# A nanobody against a Streptomyces TetR-like protein

A leucine near the start of a helix lay at the centre of this site on a Streptomyces TetR-like C-terminal domain-containing protein. Other leucines and a tyrosine extended it into a hydrophobic patch bordered by arginines.

Target sequence: MFGNKAGLLSSLYEEAVRLFVARLAAIHPTDNPANDVIRLGLAYRDYAVANPYLYAVLFSDRTVRCRSESDRPREVVEAYRPLVDAVRRGQRAGQFSSASAPEVIALSVWGTAHGLVSLVLSGNEPSELAVADCYERTLRALVAGWREEGRVPAFVDVT

Starting nanobody: QVQLVESGGGLVQAGGSLRLSCAASGSIGRIDLMGWYRQAPGKQRDFLAVIDSDGATYYADSVKGRFTISRDNAKNTAYLQMNSLKVEDTAVYYCAAIEEGDYDQDYWGQGTQVTVSS

Modelled complex:
Amino acid sequence: MFGNKAGLLSSLYEEAVRLFVARLAAIHPTDNPANDVIRLGLAYRDYAVANPYLYAVLFSDRTVRCRSESDRPREVVEAYRPLVDAVRRGQRAGQFSSASAPEVIALSVWGTAHGLVSLVLSGNEPSELAVADCYERTLRALVAGWREEGRVPAFVDVT
Amino acid sequence: QVQLVESGGGLVQAGGSLRLSCAASGSIGRIDLMGWYRQAPGKQRDFLAVIDSDGATYYADSVKGRFTISRDNAKNTAYLQMNSLKVEDTAVYYCAAIEEGDYDQDYWGQGTQVTVSS
Repeated sequence: MFGNKAGLLSSLYEEAVRLFVARLAAIHPTDNPANDVIRLGLAYRDYAVANPYLYAVLFSDRTVRCRSESDRPREVVEAYRPLVDAVRRGQRAGQFSSASAPEVIALSVWGTAHGLVSLVLSGNEPSELAVADCYERTLRALVAGWREEGRVPAFVDVT
Repeated sequence: QVQLVESGGGLVQAGGSLRLSCAASGSIGRIDLMGWYRQAPGKQRDFLAVIDSDGATYYADSVKGRFTISRDNAKNTAYLQMNSLKVEDTAVYYCAAIEEGDYDQDYWGQGTQVTVSS
């Protein structure tokens, strides 16, 4: 039996991407873009906790070729666009500083979410709090920080 | 070359159980992924389940809760325990495997028939 170009690993990668994109796309914009960013971050955690194997597949060295192949049907970056859009809406609403591109703010949110989730799923977190309490609190602190961007502390001599 | 031989297929009444085996041989390296697909007549091949060398698993929604994949690394063998079988589960069941480090090459068995009668 032959005729599928999606082998076992690429089938798993394609499914992981499909569910990931669908999960984040289900978070519809509201009149509170800053909260929409938090909701996207929570959906990201919910996806990873509910689908730890698929989450690992998205970022595994095993799937590097799947991520770089030109015939992949979807890319993880499609899931990133709702986050960028929410940040941009938040900048227009005065909820985030406009001093940085919305992509920079969105990347900081994604990187933080990915790092915390990866620590939990790999069993390397220092405590059991990251999934429930630390995660959302960290995202909210990050969002608050980007609202205050533009205040640069005076440099002090540290020698 | 990795060769996969499925066994354990057959005829079973609806509501019954069946256990499939897939033995891999000829691997130079370790077998990383082992999985199961099925194909009913006139339909496309459906993914069912996968297990990696560390025992992590993923299941298609259509079989989650009824099917369990497991493996014995010492024997290079994967198993598919199928419970609560339905007539709709009638298909040829295929094993697939990937060697560690050679993720471009899938190996496939010839398939084993499972027939569920009402």

Numbering runs sequentially along each chain, not by an antibody scheme. Initially, binder Tyr37, Phe47, Val50 and Ile98 surrounded that leucine, target Leu8. All structures and binding effects were computed, not measured, and may be mistaken. Each candidate changed the baseline, meaning the best binder so far.

## Candidate 1

With phenylalanine in place of Tyr58 and valine in place of Gln105, the binder gained predicted affinity. In CDR2, residue 58 kept target Leu12, Glu15 and Leu54 and exchanged Tyr53 for Leu19, mostly nonpolar surroundings suited to phenylalanine. Binder Asp61 gained a salt bridge to target Arg18, and binder Tyr37 and Ala96 made new contacts with target Leu8. Residue 105 had no lasting contact in either form, but neither change was tested alone. Both were carried forward.

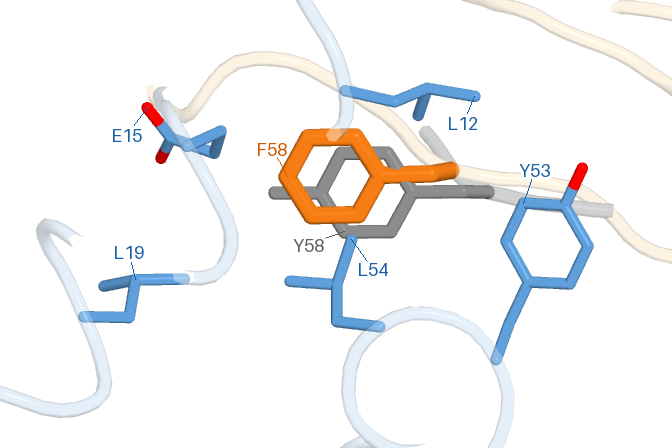
Phenylalanine (orange) in place of Tyr58 (gray), with target Leu12, Glu15, Leu19, Tyr53 and Leu54 (blue). Throughout, dashed lines are the polar contacts of just the one model drawn; some don't hold up in repeat predictions, and the text doesn't count them.

## Candidate 2

Introducing methionine in place of Leu33 and leucine in place of Ile98 left predicted binding about the same. Residue 33 shifted from target Leu8 to Leu9, while residue 98 only grazed both. The baseline stayed.

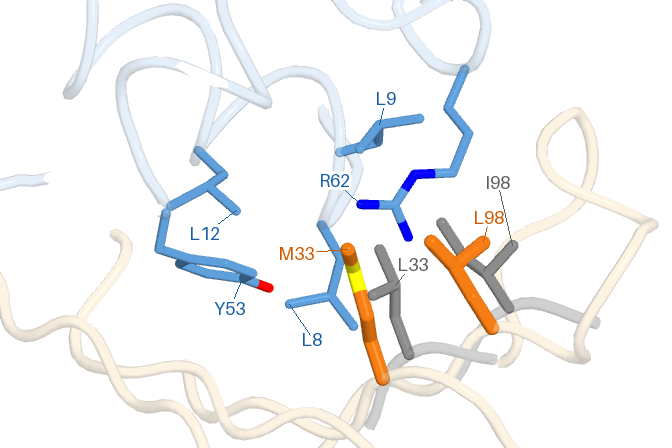
Methionine in place of Leu33 and leucine in place of Ile98, with target Leu8 and Leu9.

## Candidate 3

The binder with arginine in place of Gly35 and glutamine in place of Asp52 was expected to bind far less avidly. No reliable complex emerged. Gly35 had lain just beside target Leu8, where a long, charged side chain probably lacked room, though glutamine may also have contributed.

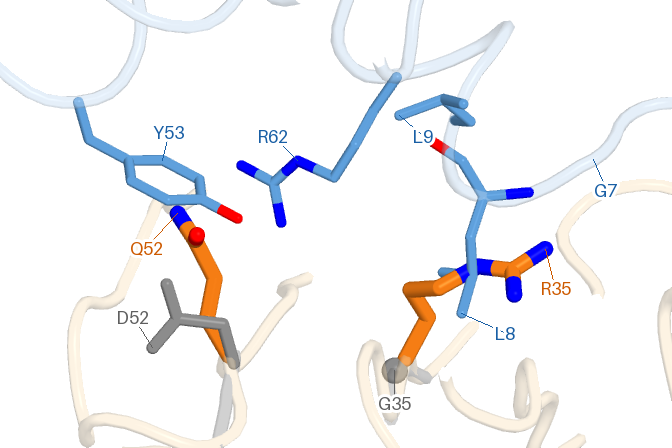
Arginine in place of Gly35 and glutamine in place of Asp52, overlaid on the baseline pose near target Leu8 and Tyr53.

## Candidate 4

With tyrosine in place of Phe58 and valine in place of Ile98, computed affinity moved downward. Tyrosine exchanged target Glu15 and Leu19 for Tyr53, while valine still reached target Leu8. Binder Asp52 gained a salt bridge to target Arg62, but binder Asp61 lost its bridge to target Arg18.

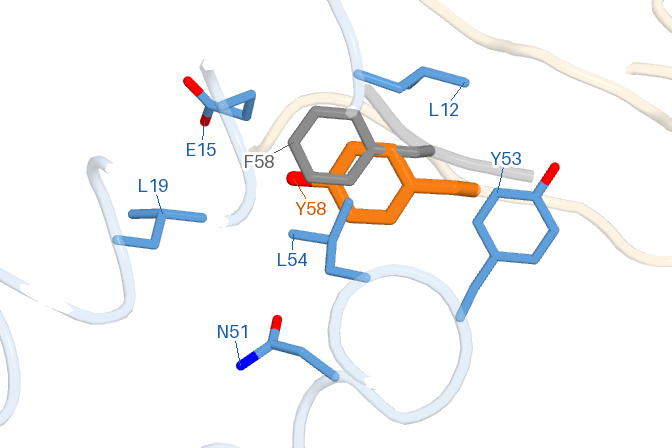
Tyrosine in place of Phe58, with target Leu12, Tyr53 and Leu54.

## Candidate 5

With tyrosine in place of Leu33 and isoleucine in place of Phe58, the binder showed a large predicted loss in affinity. Its placement became uncertain. Tyrosine may have crowded target Leu8, or branched isoleucine may have covered target Leu12 and Leu19 less well than a flat ring.

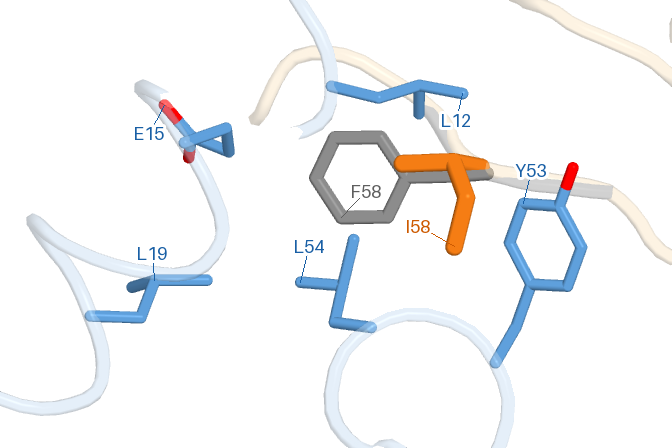
Isoleucine in place of Phe58, overlaid on the baseline pose near target Leu12, Leu19 and Leu54.

## Candidate 6

Introducing glutamate in place of Asp106 lowered predicted binding. This CDR3 aspartate had rested against target Gly7 and hydrogen-bonded to the Leu8 backbone. The variant gave no dependable structure, but with charge conserved, extra length was the likely cause.

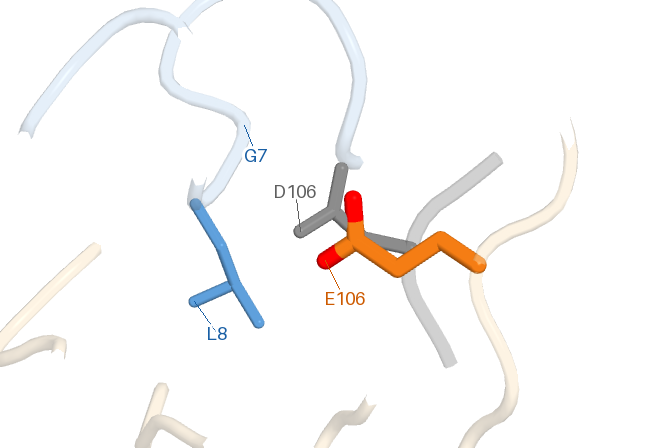
Glutamate in place of Asp106, with target Gly7 and Leu8.

## Candidate 7

The binder with tryptophan in place of Val50 and phenylalanine in place of Ala96 was predicted to bind far less avidly. Both small residues had touched target Leu8. No convincing arrangement formed, plausibly because the rings filled the space that leucine needed.

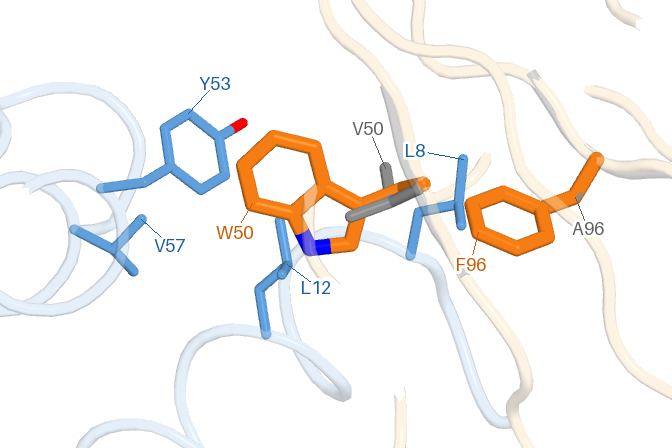
Tryptophan in place of Val50 and phenylalanine in place of Ala96, overlaid on the baseline pose near target Leu8 and Leu12.

## Candidate 8

With methionine in place of Val50, modelled affinity fell. Valine had fitted against target Leu8 and Leu12, whereas the variant could not be placed reliably. Since methionine is also hydrophobic, compact shape seemed to matter.

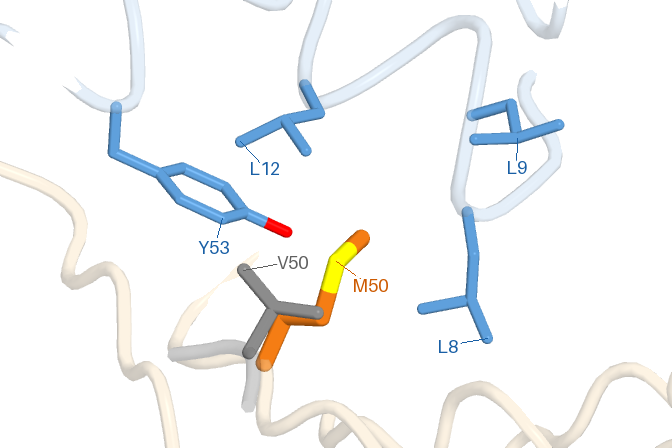
Methionine in place of Val50, with target Leu8 and Leu12.

## Candidate 9

With phenylalanine in place of Val50 and arginine in place of Thr57, the predicted loss in affinity was large. The binding geometry was unresolved. Thr57 had only brushed target Tyr53, so crowding at binder position 50 was the likelier explanation.

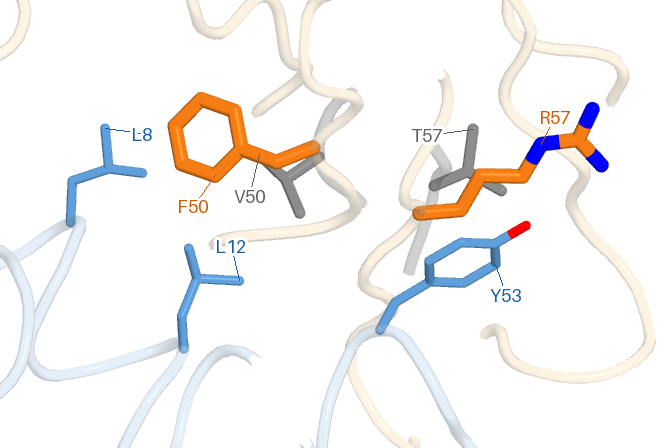
Phenylalanine in place of Val50 and arginine in place of Thr57, with target Leu8, Leu12 and Tyr53.

## Candidate 10

Introducing asparagine in place of Asp52 and tyrosine in place of Phe58 left predicted binding essentially unchanged. Asparagine settled against target Tyr53. Tyrosine kept phenylalanine's contacts and added a hydrogen bond to target Glu15, suggesting that either ring could serve, depending on the accompanying changes. Neither change was kept.

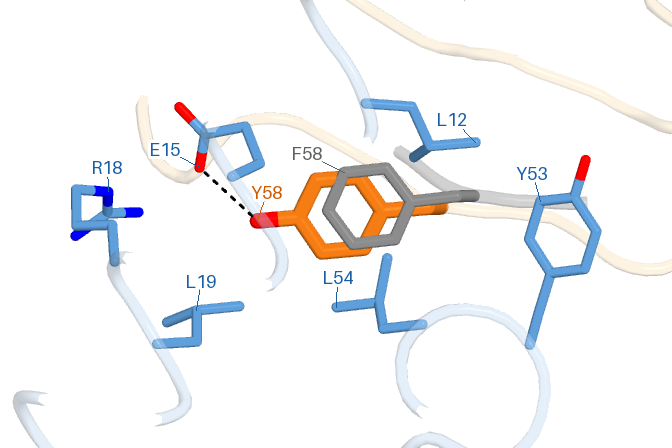
Tyrosine in place of Phe58, with target Leu12, Glu15 and Leu19.

## Candidate 11

The binder with arginine in place of Ala56 and aspartate in place of Tyr103 was expected to bind more avidly. Residue 56 stayed against target Tyr53. Aspartate retained contact with target Leu9 and Arg62, and its negative charge added a salt bridge to the latter. Binder Phe47 also reached target Glu15. Both changes entered the baseline, their separate contributions unknown.

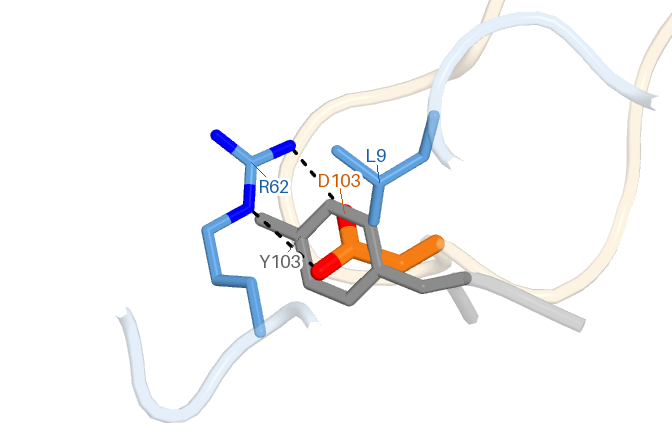
Aspartate in place of Tyr103, with target Leu9 and Arg62.

## Candidate 12

With glutamate in place of Asp106 on this baseline, computed affinity dropped sharply. Glutamate kept the hydrogen bond to the target Leu8 backbone, but binder Asp61 lost its salt bridge to target Arg18. Accommodating the longer side chain may have shifted the binder.

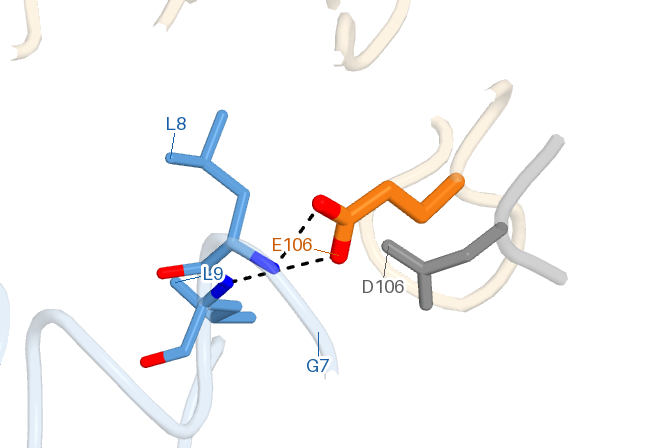
Glutamate in place of Asp106, with target Gly7, Leu8 and Leu9.

## Candidate 13

With leucine in place of Asp32 and tryptophan in place of Asp104, the binder lost predicted affinity. The respective salt bridges to target Arg62 and Arg65 disappeared. Tryptophan lay against target Arg65 and Cys66, but that packing apparently did not make up for the charge pairs.

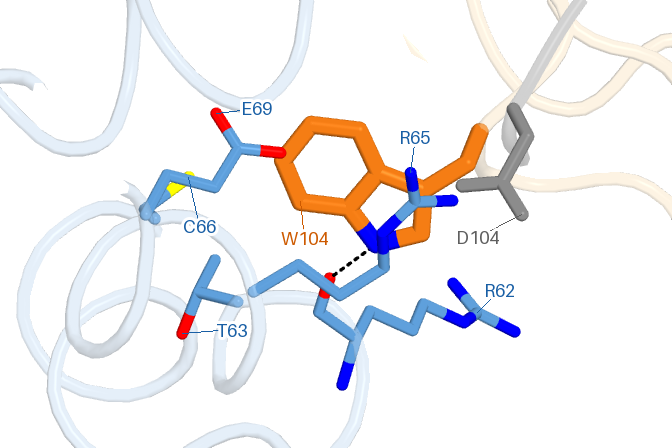
Tryptophan in place of Asp104, with target Arg62, Arg65 and Cys66.

## Candidate 14

Introducing leucine in place of Thr57 raised predicted binding. Both side chains merely skimmed target Tyr53, so the contacts did not explain the gain. Leucine joined the baseline.

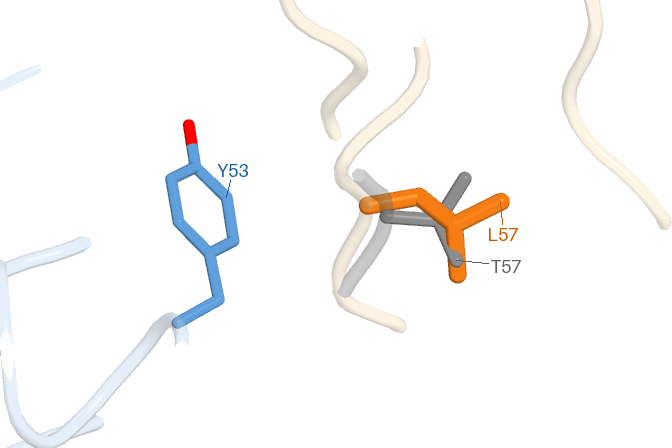
Leucine in place of Thr57, with target Tyr53.

## Candidate 15

The binder with methionine in place of Ala96 and lysine in place of Asp104 was expected to bind far less avidly. No trustworthy complex resulted. Methionine may have crowded target Leu8, and lysine may have repelled target Arg65, the aspartate's former partner.

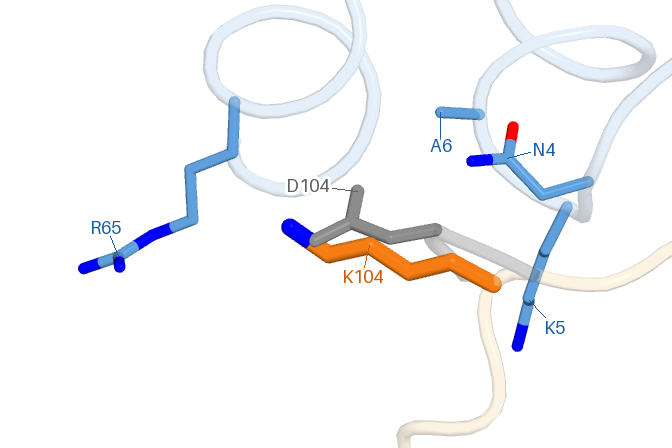
Lysine in place of Asp104, with target Asn4, Lys5 and Arg65.

## Candidate 16

With phenylalanine in place of Leu57 and arginine in place of Ile98, modelled affinity hardly moved. Residue 57 remained peripheral. Residue 98 shifted from target Leu8 to Leu9 and brought positive charge near target Arg62, while binder Asp103 lost its contacts with Leu9 and Arg62. Why this cost so little was unclear. The baseline stayed.

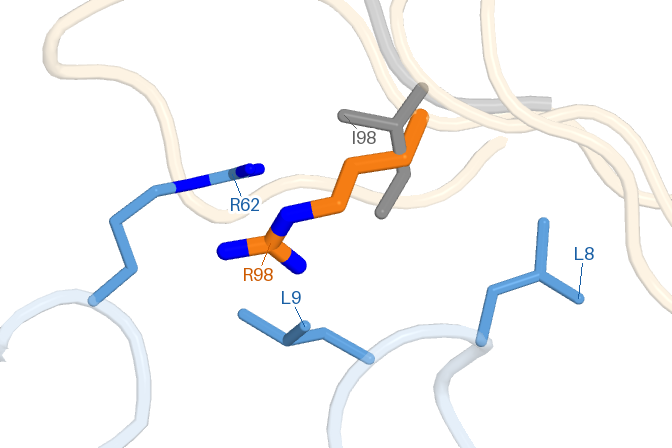
Arginine in place of Ile98, with target Leu8, Leu9 and Arg62.

## Candidate 17

With serine in place of Asp103, the binder roughly matched the baseline in predicted affinity. Serine made no persistent contact, so the salt bridge to target Arg62 appeared dispensable. Candidate 11's gain might instead have come from binder Arg56 or from removing Tyr103. Aspartate was retained.

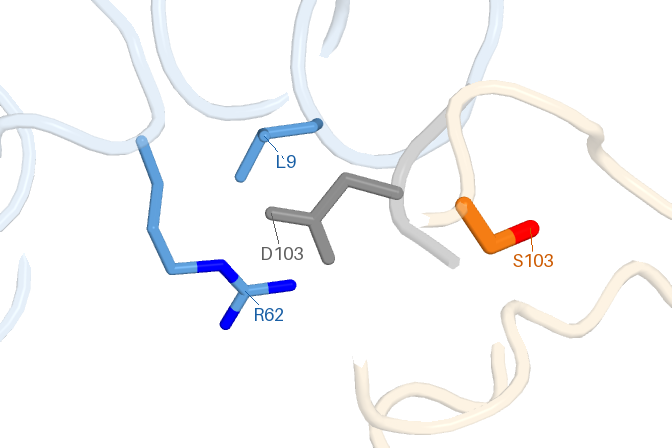
Serine in place of Asp103, with target Leu9 and Arg62.

## The resulting design

The best design was candidate 14: QVQLVESGGGLVQAGGSLRLSCAASGSIGRIDLMGWYRQAPGKQRDFLAVIDSDGRLFYADSVKGRFTISRDNAKNTAYLQMNSLKVEDTAVYYCAAIEEGDDDVDYWGQGTQVTVSS

It carried Arg56, Leu57, Phe58, Asp103 and Val105. Its predicted binding was far better than the starting nanobody's, with moderate confidence in the modelled interface.

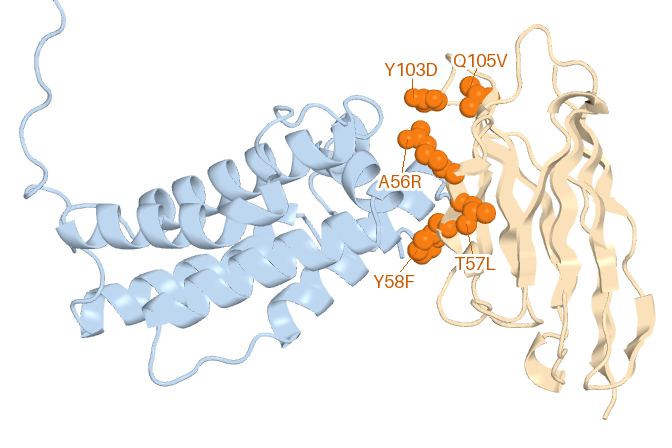
The final complex, with the target pale blue, the binder pale orange and side chains differing from the start as orange spheres.

## What the target wanted

The predictions favored a close hydrophobic fit around target Leu8 and Leu12, built from binder Leu33, Tyr37, Phe47, Val50, Ala96 and Ile98, with an aromatic ring at 58. They preferred short aspartate at binder position 106 for meeting the target backbone and, for unclear reasons, leucine over threonine at 57. Around the rim, binder Asp32, Asp61 and Asp104 paired with target Arg62, Arg18 and Arg65 respectively. Binder positions 98 and 103 appeared more tolerant.

The clearest things to avoid in the binder were a larger side chain at 50 and glutamate at 106. Bulk at 35 or 96, loss of the ring at 58 and removal of the acids at 32 and 104 were also disfavored in the predictions, although each was tested only alongside another change.